The target is the HTH araC/xylS-type domain-containing protein from Oleiphilus sp. HI0043.

Target sequence: MPLEWKAITCVSADPVTAEMAAQQCKNELNRLMESRTLSDKVNELILSSVQFELSLEQTAKTLYMSKSTLIRKLKQEGKTFKLLMEDAKKKNAQYLLKKTDQKIDVIALQLGYEDVSNFGRSFKRWFGCAPSQYREG

Starting minibinder, the first template: SIALLLAALQLILQALRAYRRWLELRRAGRPDASPEPVERALERAKRAVERVIASGPPDERREASGLFRHAFRMFIYLVAEERERQ

Predicted starting complex, target first:
Amino acid sequence: MPLEWKAITCVSADPVTAEMAAQQCKNELNRLMESRTLSDKVNELILSSVQFELSLEQTAKTLYMSKSTLIRKLKQEGKTFKLLMEDAKKKNAQYLLKKTDQKIDVIALQLGYEDVSNFGRSFKRWFGCAPSQYREG
Amino acid sequence: SIALLLAALQLILQALRAYRRWLELRRAGRPDASPEPVERALERAKRAVERVIASGPPDERREASGLFRHAFRMFIYLVAEERERQ
């Protein structure tokens, strides 16, 4: 019966075929981040989050460890959760500013900032200039 | 519609596979391999996702946009990592 349903849907789109395609996407994403370091696993969770909203506590729970264990193990790799989050946001901000024409307030929202001013302060701390200056320079 | 969702998911998958090919080329001794084919694949996927967002039910919109967002951010992250190695 399952193969009968699948054979029928090869002629048209259906929910089962869409779910299989979604699972293939998830599998490919996991294969791209194949490194075994804890930092890489944390980076994948950050990159999959909505608006970069991911806490250390949620991360630890997902990785089946305590917060203190996660902090200690990341420190052994020379990292902190805060630095990993900032690095991911920095890389995304740079690309969005240089390679797209998205408005700066839209970029700020995508990166989890409540407003353009908060994003601008973080960006200036990272790169020494405002986002608009970075885009133009 | 489910057809728009499937099309978007297939284009995201194509972008992710183009991604792996790009990484393989760079690691096999072609560090100058351009990410442009991946960028084009992501642009096609983006347009398909936009159609899902424009006309699809909320669950389809969330799924397509979530997977595309993850793929896009992964691309950005890995391109930046590869440039730092040079």

The structures and binding effects described here come from computational prediction, and none has been measured.

## Candidate 1: R73E

Binder R73, on helix 3, hydrogen bonds to the backbone of target L47, S49 and Q110 and rests against L47, F52 and N92. Our model suggests that R73E severely hinders recognition of the target. No reliable binding arrangement emerges. Glutamate is shorter than arginine and cannot donate hydrogen bonds to backbone carbonyls, which probably removes an anchor. The template stands.

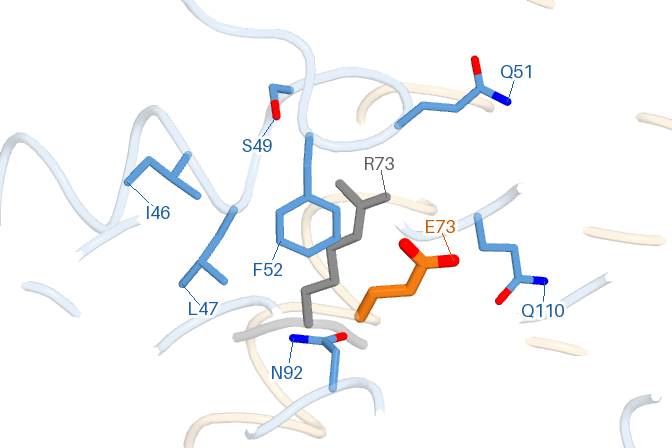
R73E laid onto the template's pose near target L47, S49 and Q110, with the old side chain gray, the new one orange and target residues blue. These views use one predicted model apiece and draw its polar contacts as dashes; the text goes by what most predictions agree on, which may be fewer bonds.

## Candidate 2: E84R

Binder E84, near the end of helix 3, only grazes target K91. In the E84R variant, predicted recognition is far poorer. The arginine brings a positive charge close to that lysine, and binder L67 loses contact with target K26. Repulsion is the likely cause, and the swap is dropped.

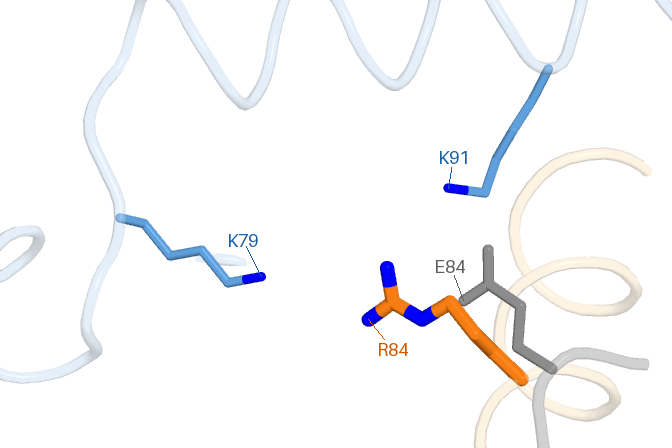
E84R with target K79 and K91.

## Candidate 3: R69L

Binder R69, on helix 3, leans against target V50. Compared with the template, the R69L variant is predicted to bind worse. Leucine finds no lasting contact, perhaps because it lacks the reach of arginine, so R69 stays.

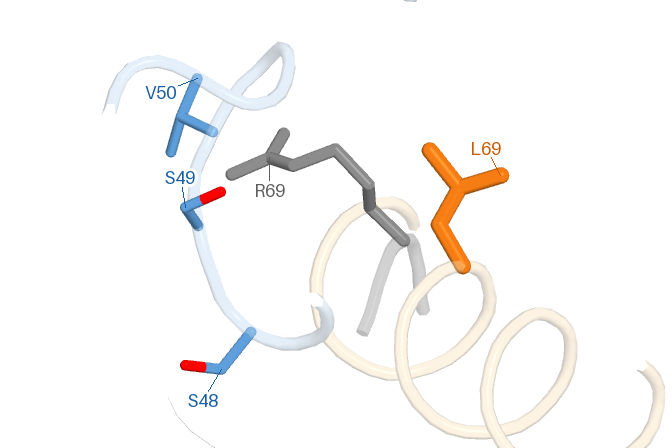
R69L beside target S48, S49 and V50.

## Candidate 4: E81R

On helix 3, binder E81 forms a salt bridge with target K91 but also lies near the negatively charged D87. When you put E81R into the binder, predicted affinity rises. The arginine pairs with target D40, and binder R27 gains a salt bridge with target E34. Escaping one acidic neighbor while pairing with another plausibly explains the gain. This candidate becomes the template.

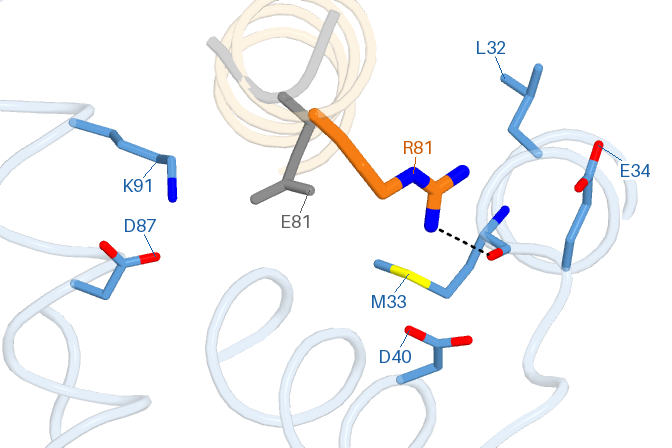
E81R among target E34, D40, D87 and K91.

## Candidate 5: R20H, M74Y and Y77Q

Binder R20, on helix 1, pairs with target E28 and lies against R31. On helix 3, M74 nestles among target L29, L32, M33 and L47, while binder Y77 contacts target M33 and L47 and hydrogen bonds to N43. The computed verdict on these swaps: probably a large loss in affinity. The complex cannot be modelled with confidence. A broken salt bridge or disturbed nonpolar packing could be responsible, and none of the swaps is kept.

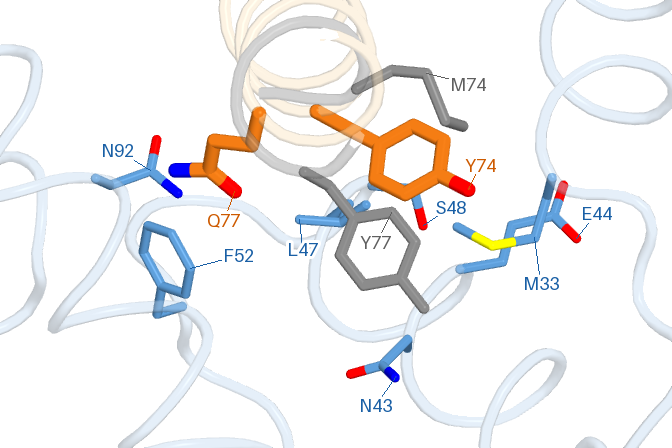
M74Y and Y77Q laid onto the template's pose near target M33, N43 and L47.

## Candidate 6: L9M, F72I and Y77W

Binder L9, on helix 1, covers target A18, A21 and A22. On helix 3, F72 meets target Y95 and L96, and binder Y77 hydrogen bonds to target N43. Our model suggests that the three swaps together hinder recognition. M9 loses target A18, I72 loses target L96, and W77 keeps its packing but not the hydrogen bond. A looser fit may be the cause, though no swap is isolated. The template is unchanged.

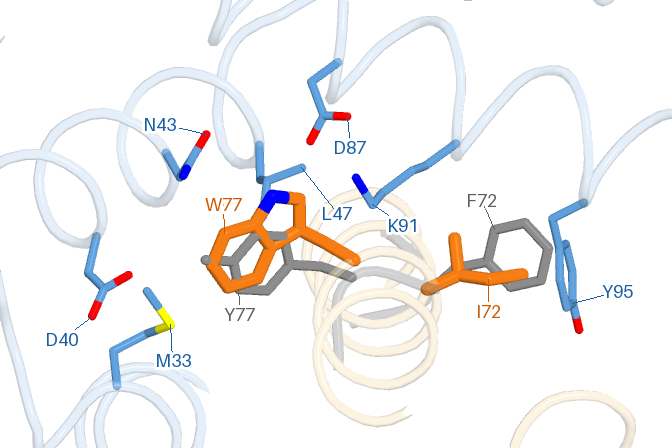
Y77W and F72I with target M33, N43, L47 and Y95.

## Candidate 7: L67D

Binder L67, on helix 3, sits against target A22, C25 and K26. In the L67D variant, recognition is expected to be much poorer. The binder has no dependable placement, probably because burying a carboxylate against this largely nonpolar patch is costly, even with a lysine nearby. Leucine is retained.

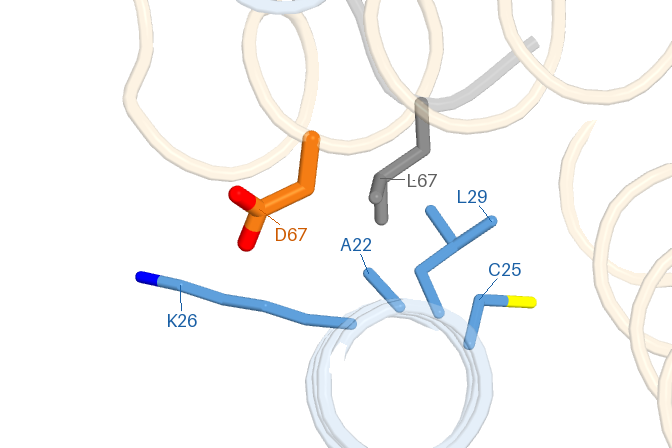
L67D with target A22, C25, K26 and L29.

## Candidate 8: E63W, R69V and E84W

Along the template's helix 3, E63 brushes target A22, R69 now only skims target S49 and V50, and E84 forms a salt bridge with target K91. Against the template, this variant's modelled binding is judged far worse. No convincing complex forms. Tryptophan cannot preserve the salt bridge, but the other swaps may matter too, and all three are discarded.

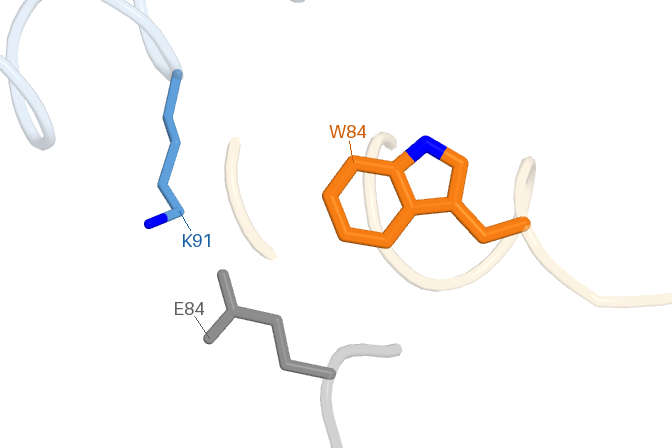
E84W laid onto the template's pose beside target K91.

## Candidate 9: I2S, A80S and R81L

Binder I2, at the start of helix 1, touches target A13, D14 and P15. On helix 3, A80 meets target K91 and R81 pairs with target D40. With these swaps in the binder, predicted affinity falls. S80 keeps its contact, but S2 has no stable partner and L81 merely grazes target K91. The salt bridges to target D40 and E34 both disappear. These losses probably outweigh a new contact between binder L5 and target A18, and the template stays.

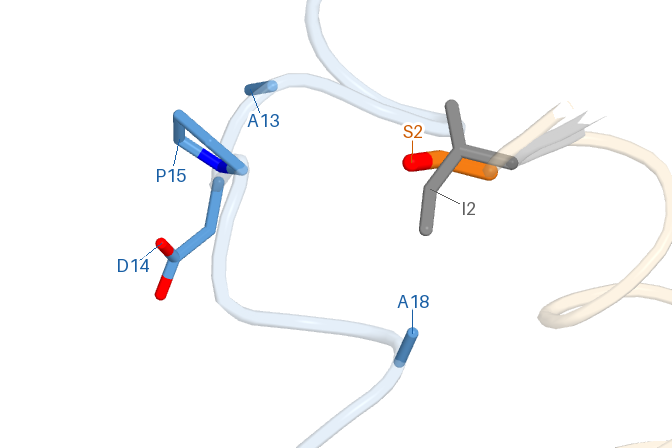
I2S beside target A13, D14, P15 and A18.

## Candidate 10: I12W, Y77W and L78W

Binder I12, on helix 1, touches target C25. On helix 3, Y77 contacts target M33, N43 and L47, and binder L78 meets target L32. The prediction for this trio reads as a probable steep loss in affinity. The model cannot place the binder reliably. Three bulky rings may overcrowd closely fitted helices, and the candidate is set aside.

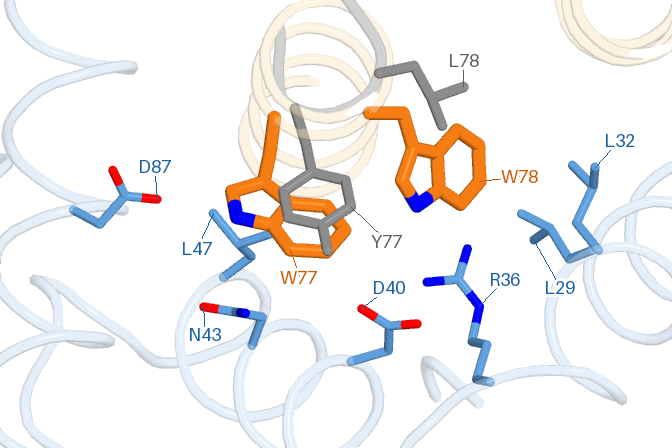
Y77W and L78W near target L32, N43 and L47.

## Candidate 11: R73G

In the template, R73 hydrogen bonds to the backbone of target L47 and S49 and lies against L47 and F52. Our model suggests that R73G greatly hinders recognition. Glycine scarcely reaches target L47 and N92, and binder L67, H70 and Y77 each lose a contact. Since glycine adds no charge, the loss of arginine itself appears sufficient to do the damage. R73 remains.

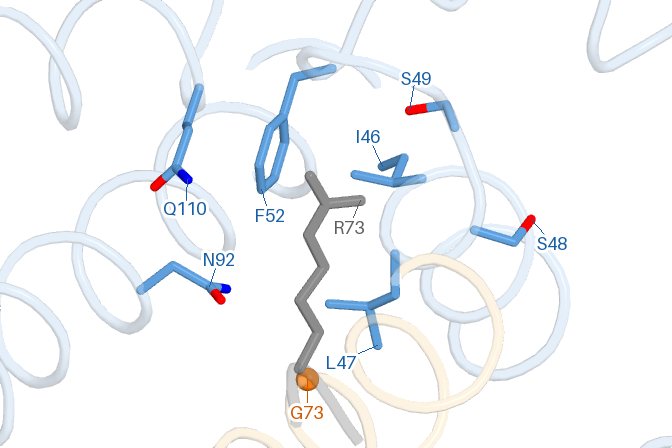
R73G with target L47, S49, F52 and N92.

## Candidate 12: A71M

Binder A71, on helix 3, makes only glancing contact with target L29. In the A71M variant, predicted recognition is essentially intact. Methionine engages that leucine no more closely, while binder F75 loses contact with target Y95. The extra length seems to buy nothing, so the swap is not adopted.

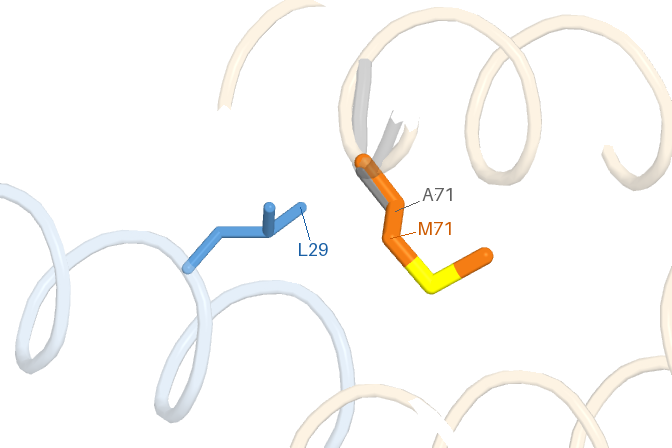
A71M beside target L29.

## Candidate 13: I2V

Binder I2 rests on target A13, D14 and P15. Set against the template, the I2V variant has about equivalent computed binding. Valine keeps these contacts, and binder L5 picks up target A18. A smaller branched, nonpolar side chain apparently suffices, although the template keeps isoleucine.

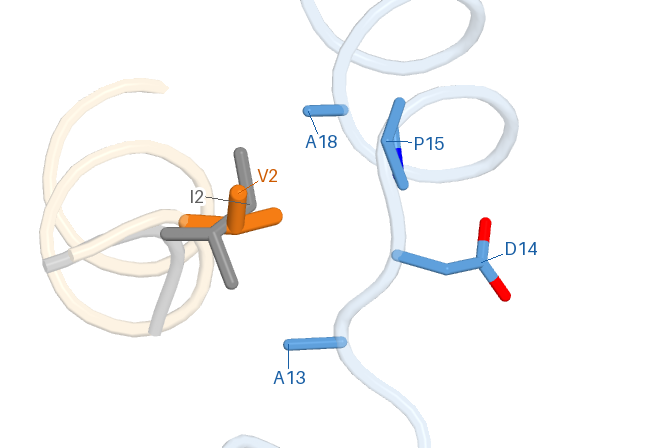
I2V with target A13, D14, P15 and A18.

## Candidate 14: E63Q, A71G and R73L

Binder E63 and A71 lightly touch target A22 and L29 respectively, while binder R73 grips the target backbone. When these swaps enter the binder, predicted affinity falls sharply. Q63 and G71 remain marginal, L73 holds no consistent contact, and the binder shifts on the target. The single swaps at position 73 make the missing arginine the likeliest cause, though glycine may also loosen the helix. Nothing is carried forward.

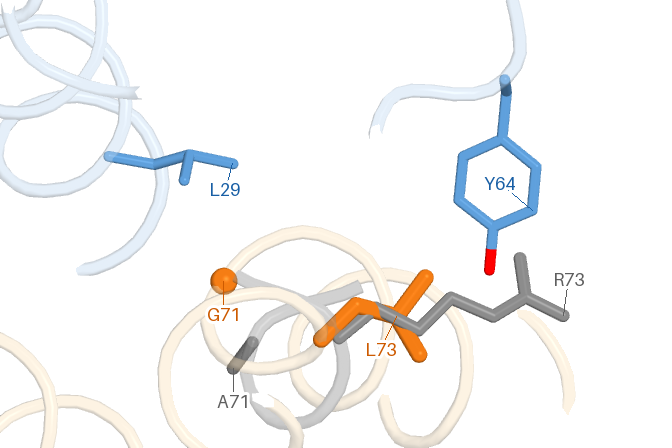
R73L and A71G near target L29 and Y64, with the old binder laid onto the new pose.

## Candidate 15: L6A, A71L and Y77F

Binder L6, on helix 1, contacts target A13 and T17. Binder A71 grazes target L29, and binder Y77 meets target M33, N43 and L47. The model's reading of this combination: probably a loss in affinity. A6 touches target A18 instead, and L71 finds no steady partner. F77 gains target K91 but loses M33 and the hydrogen bond to N43. Binder L67 also leaves target A22 and C25. Thinner packing may explain the result, but no single swap can be blamed. The template stands.

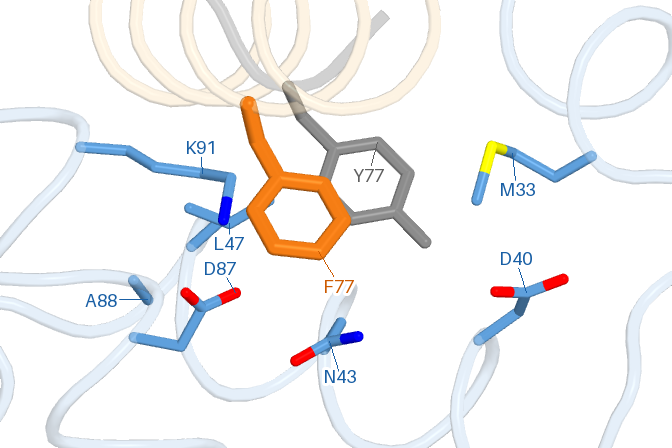
Y77F among target M33, N43, L47 and K91.

## Candidate 16: R73Y

Binder R73 combines backbone hydrogen bonds with packing against target L47 and F52. Our model suggests that R73Y strongly hinders recognition. Tyrosine lies against target F52 and N92 but makes neither backbone bond. Together with the glutamate and glycine results, this implies that the site needs arginine's reach and multiple hydrogen bond donors, which bulk cannot replace. Arginine stays.

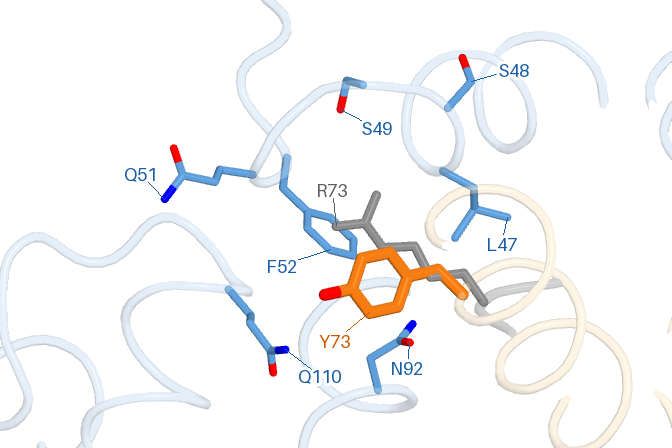
R73Y with target L47, S49, F52 and N92.

## Candidate 17: L25E, A71S and Y77F

Binder L25, on helix 1, has no regular target contact, and binder A71 skims target L29. Binder Y77 meets target M33 and L47 and hydrogen bonds to N43. In this variant, predicted recognition is better. E25 and S71 add no contacts, while F77 gives up the hydrogen bond, keeps its packing and adds target K91. The hydroxyl therefore seems dispensable. However, Y77F also appears in candidate 15, so its context may matter, and the contacts do not establish which swap helps. All three enter the template.

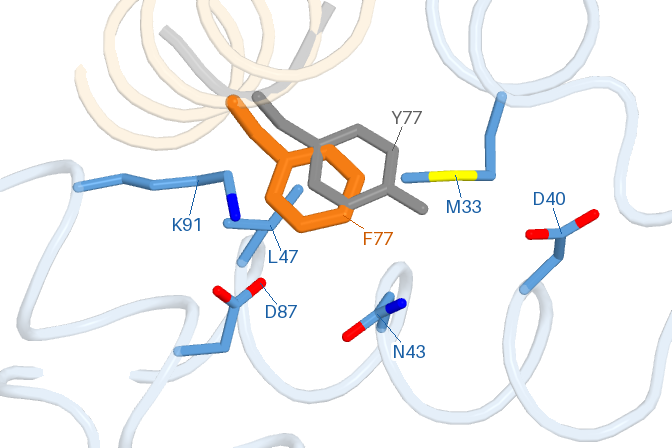
Y77F with target M33, N43, L47 and K91.

## Candidate 18: Y19L

Binder Y19, on helix 1, lies against target L32. Compared with the new template, the Y19L variant is predicted to bind better. Leucine touches the same residue, so the contacts alone do not explain the gain. A compact aliphatic side chain may simply fit there more comfortably. Y19L joins the template.

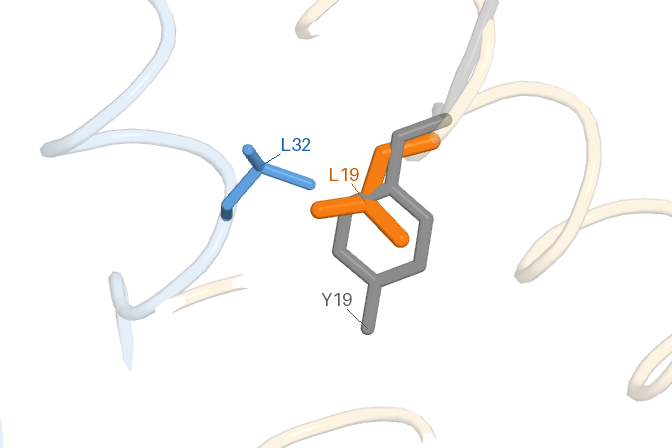
Y19L beside target L32.

## Candidate 19: E63R

Binder E63 just reaches target A22. When you put E63R into the binder, predicted affinity holds about level. Arginine forms a salt bridge with target E19 and settles against A22. The cost of shedding water and ordering a flexible side chain may cancel the benefit. The swap is not kept.

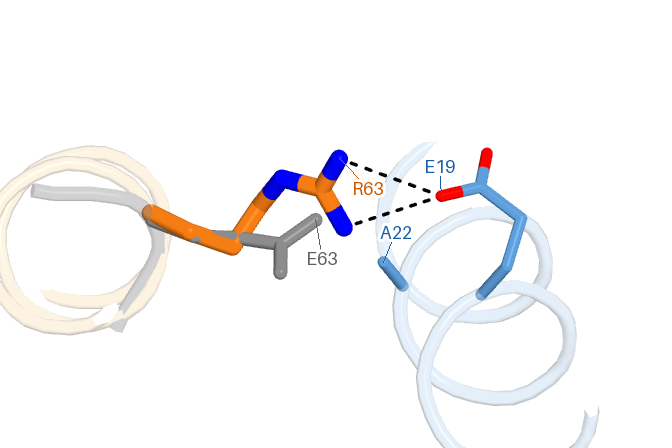
E63R with target E19 and A22.

## What the target favors

The best design is candidate 18, which carries Y19L, L25E, A71S, Y77F and E81R. It has a confidently modelled interface and is predicted to bind far better than the starting design.

Final sequence: SIALLLAALQLILQALRALRRWLEERRAGRPDASPEPVERALERAKRAVERVIASGPPDERREASGLFRHSFRMFIFLVARERERQ

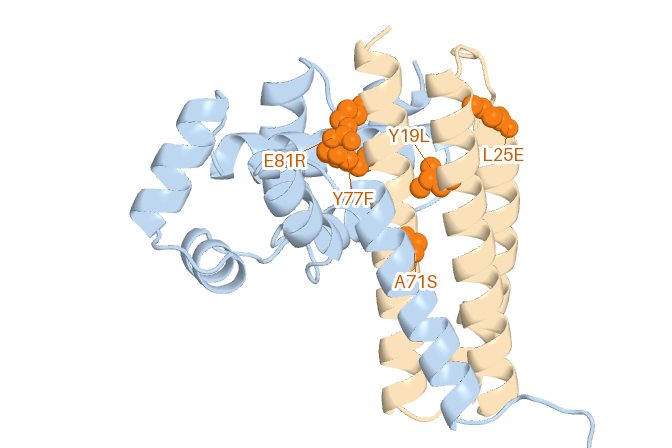
The final complex, with the target pale blue, the binder pale orange and side chains that differ from the start shown as orange spheres.

The predictions favor a nonpolar face built from binder helices 1 and 3. Binder L9, I12, L13, L16, L67 and M74 follow the target helix running through A22, C25 and L29, while binder F72, F75 and I76 gather around target Y95. Within the binder, leucine is preferred to tyrosine at 19, isoleucine or valine serves at 2, and phenylalanine is accommodated at 77 alongside E25 and S71.

Among the binder's polar positions, the clearest preference is for arginine at 73, where it bonds to the target backbone. Arginine is also favored at 69 and at 81, the latter facing target D40, and glutamate at 84, facing target K91. Binder R17 and R20 pair with target E28, though neither is tested alone. Extra length at 71 and a new salt bridge at 63 bring no predicted gain. The predictions argue against replacing R73, placing an acid at 67 or a positive charge at 84, and crowding the interface with several tryptophans at once.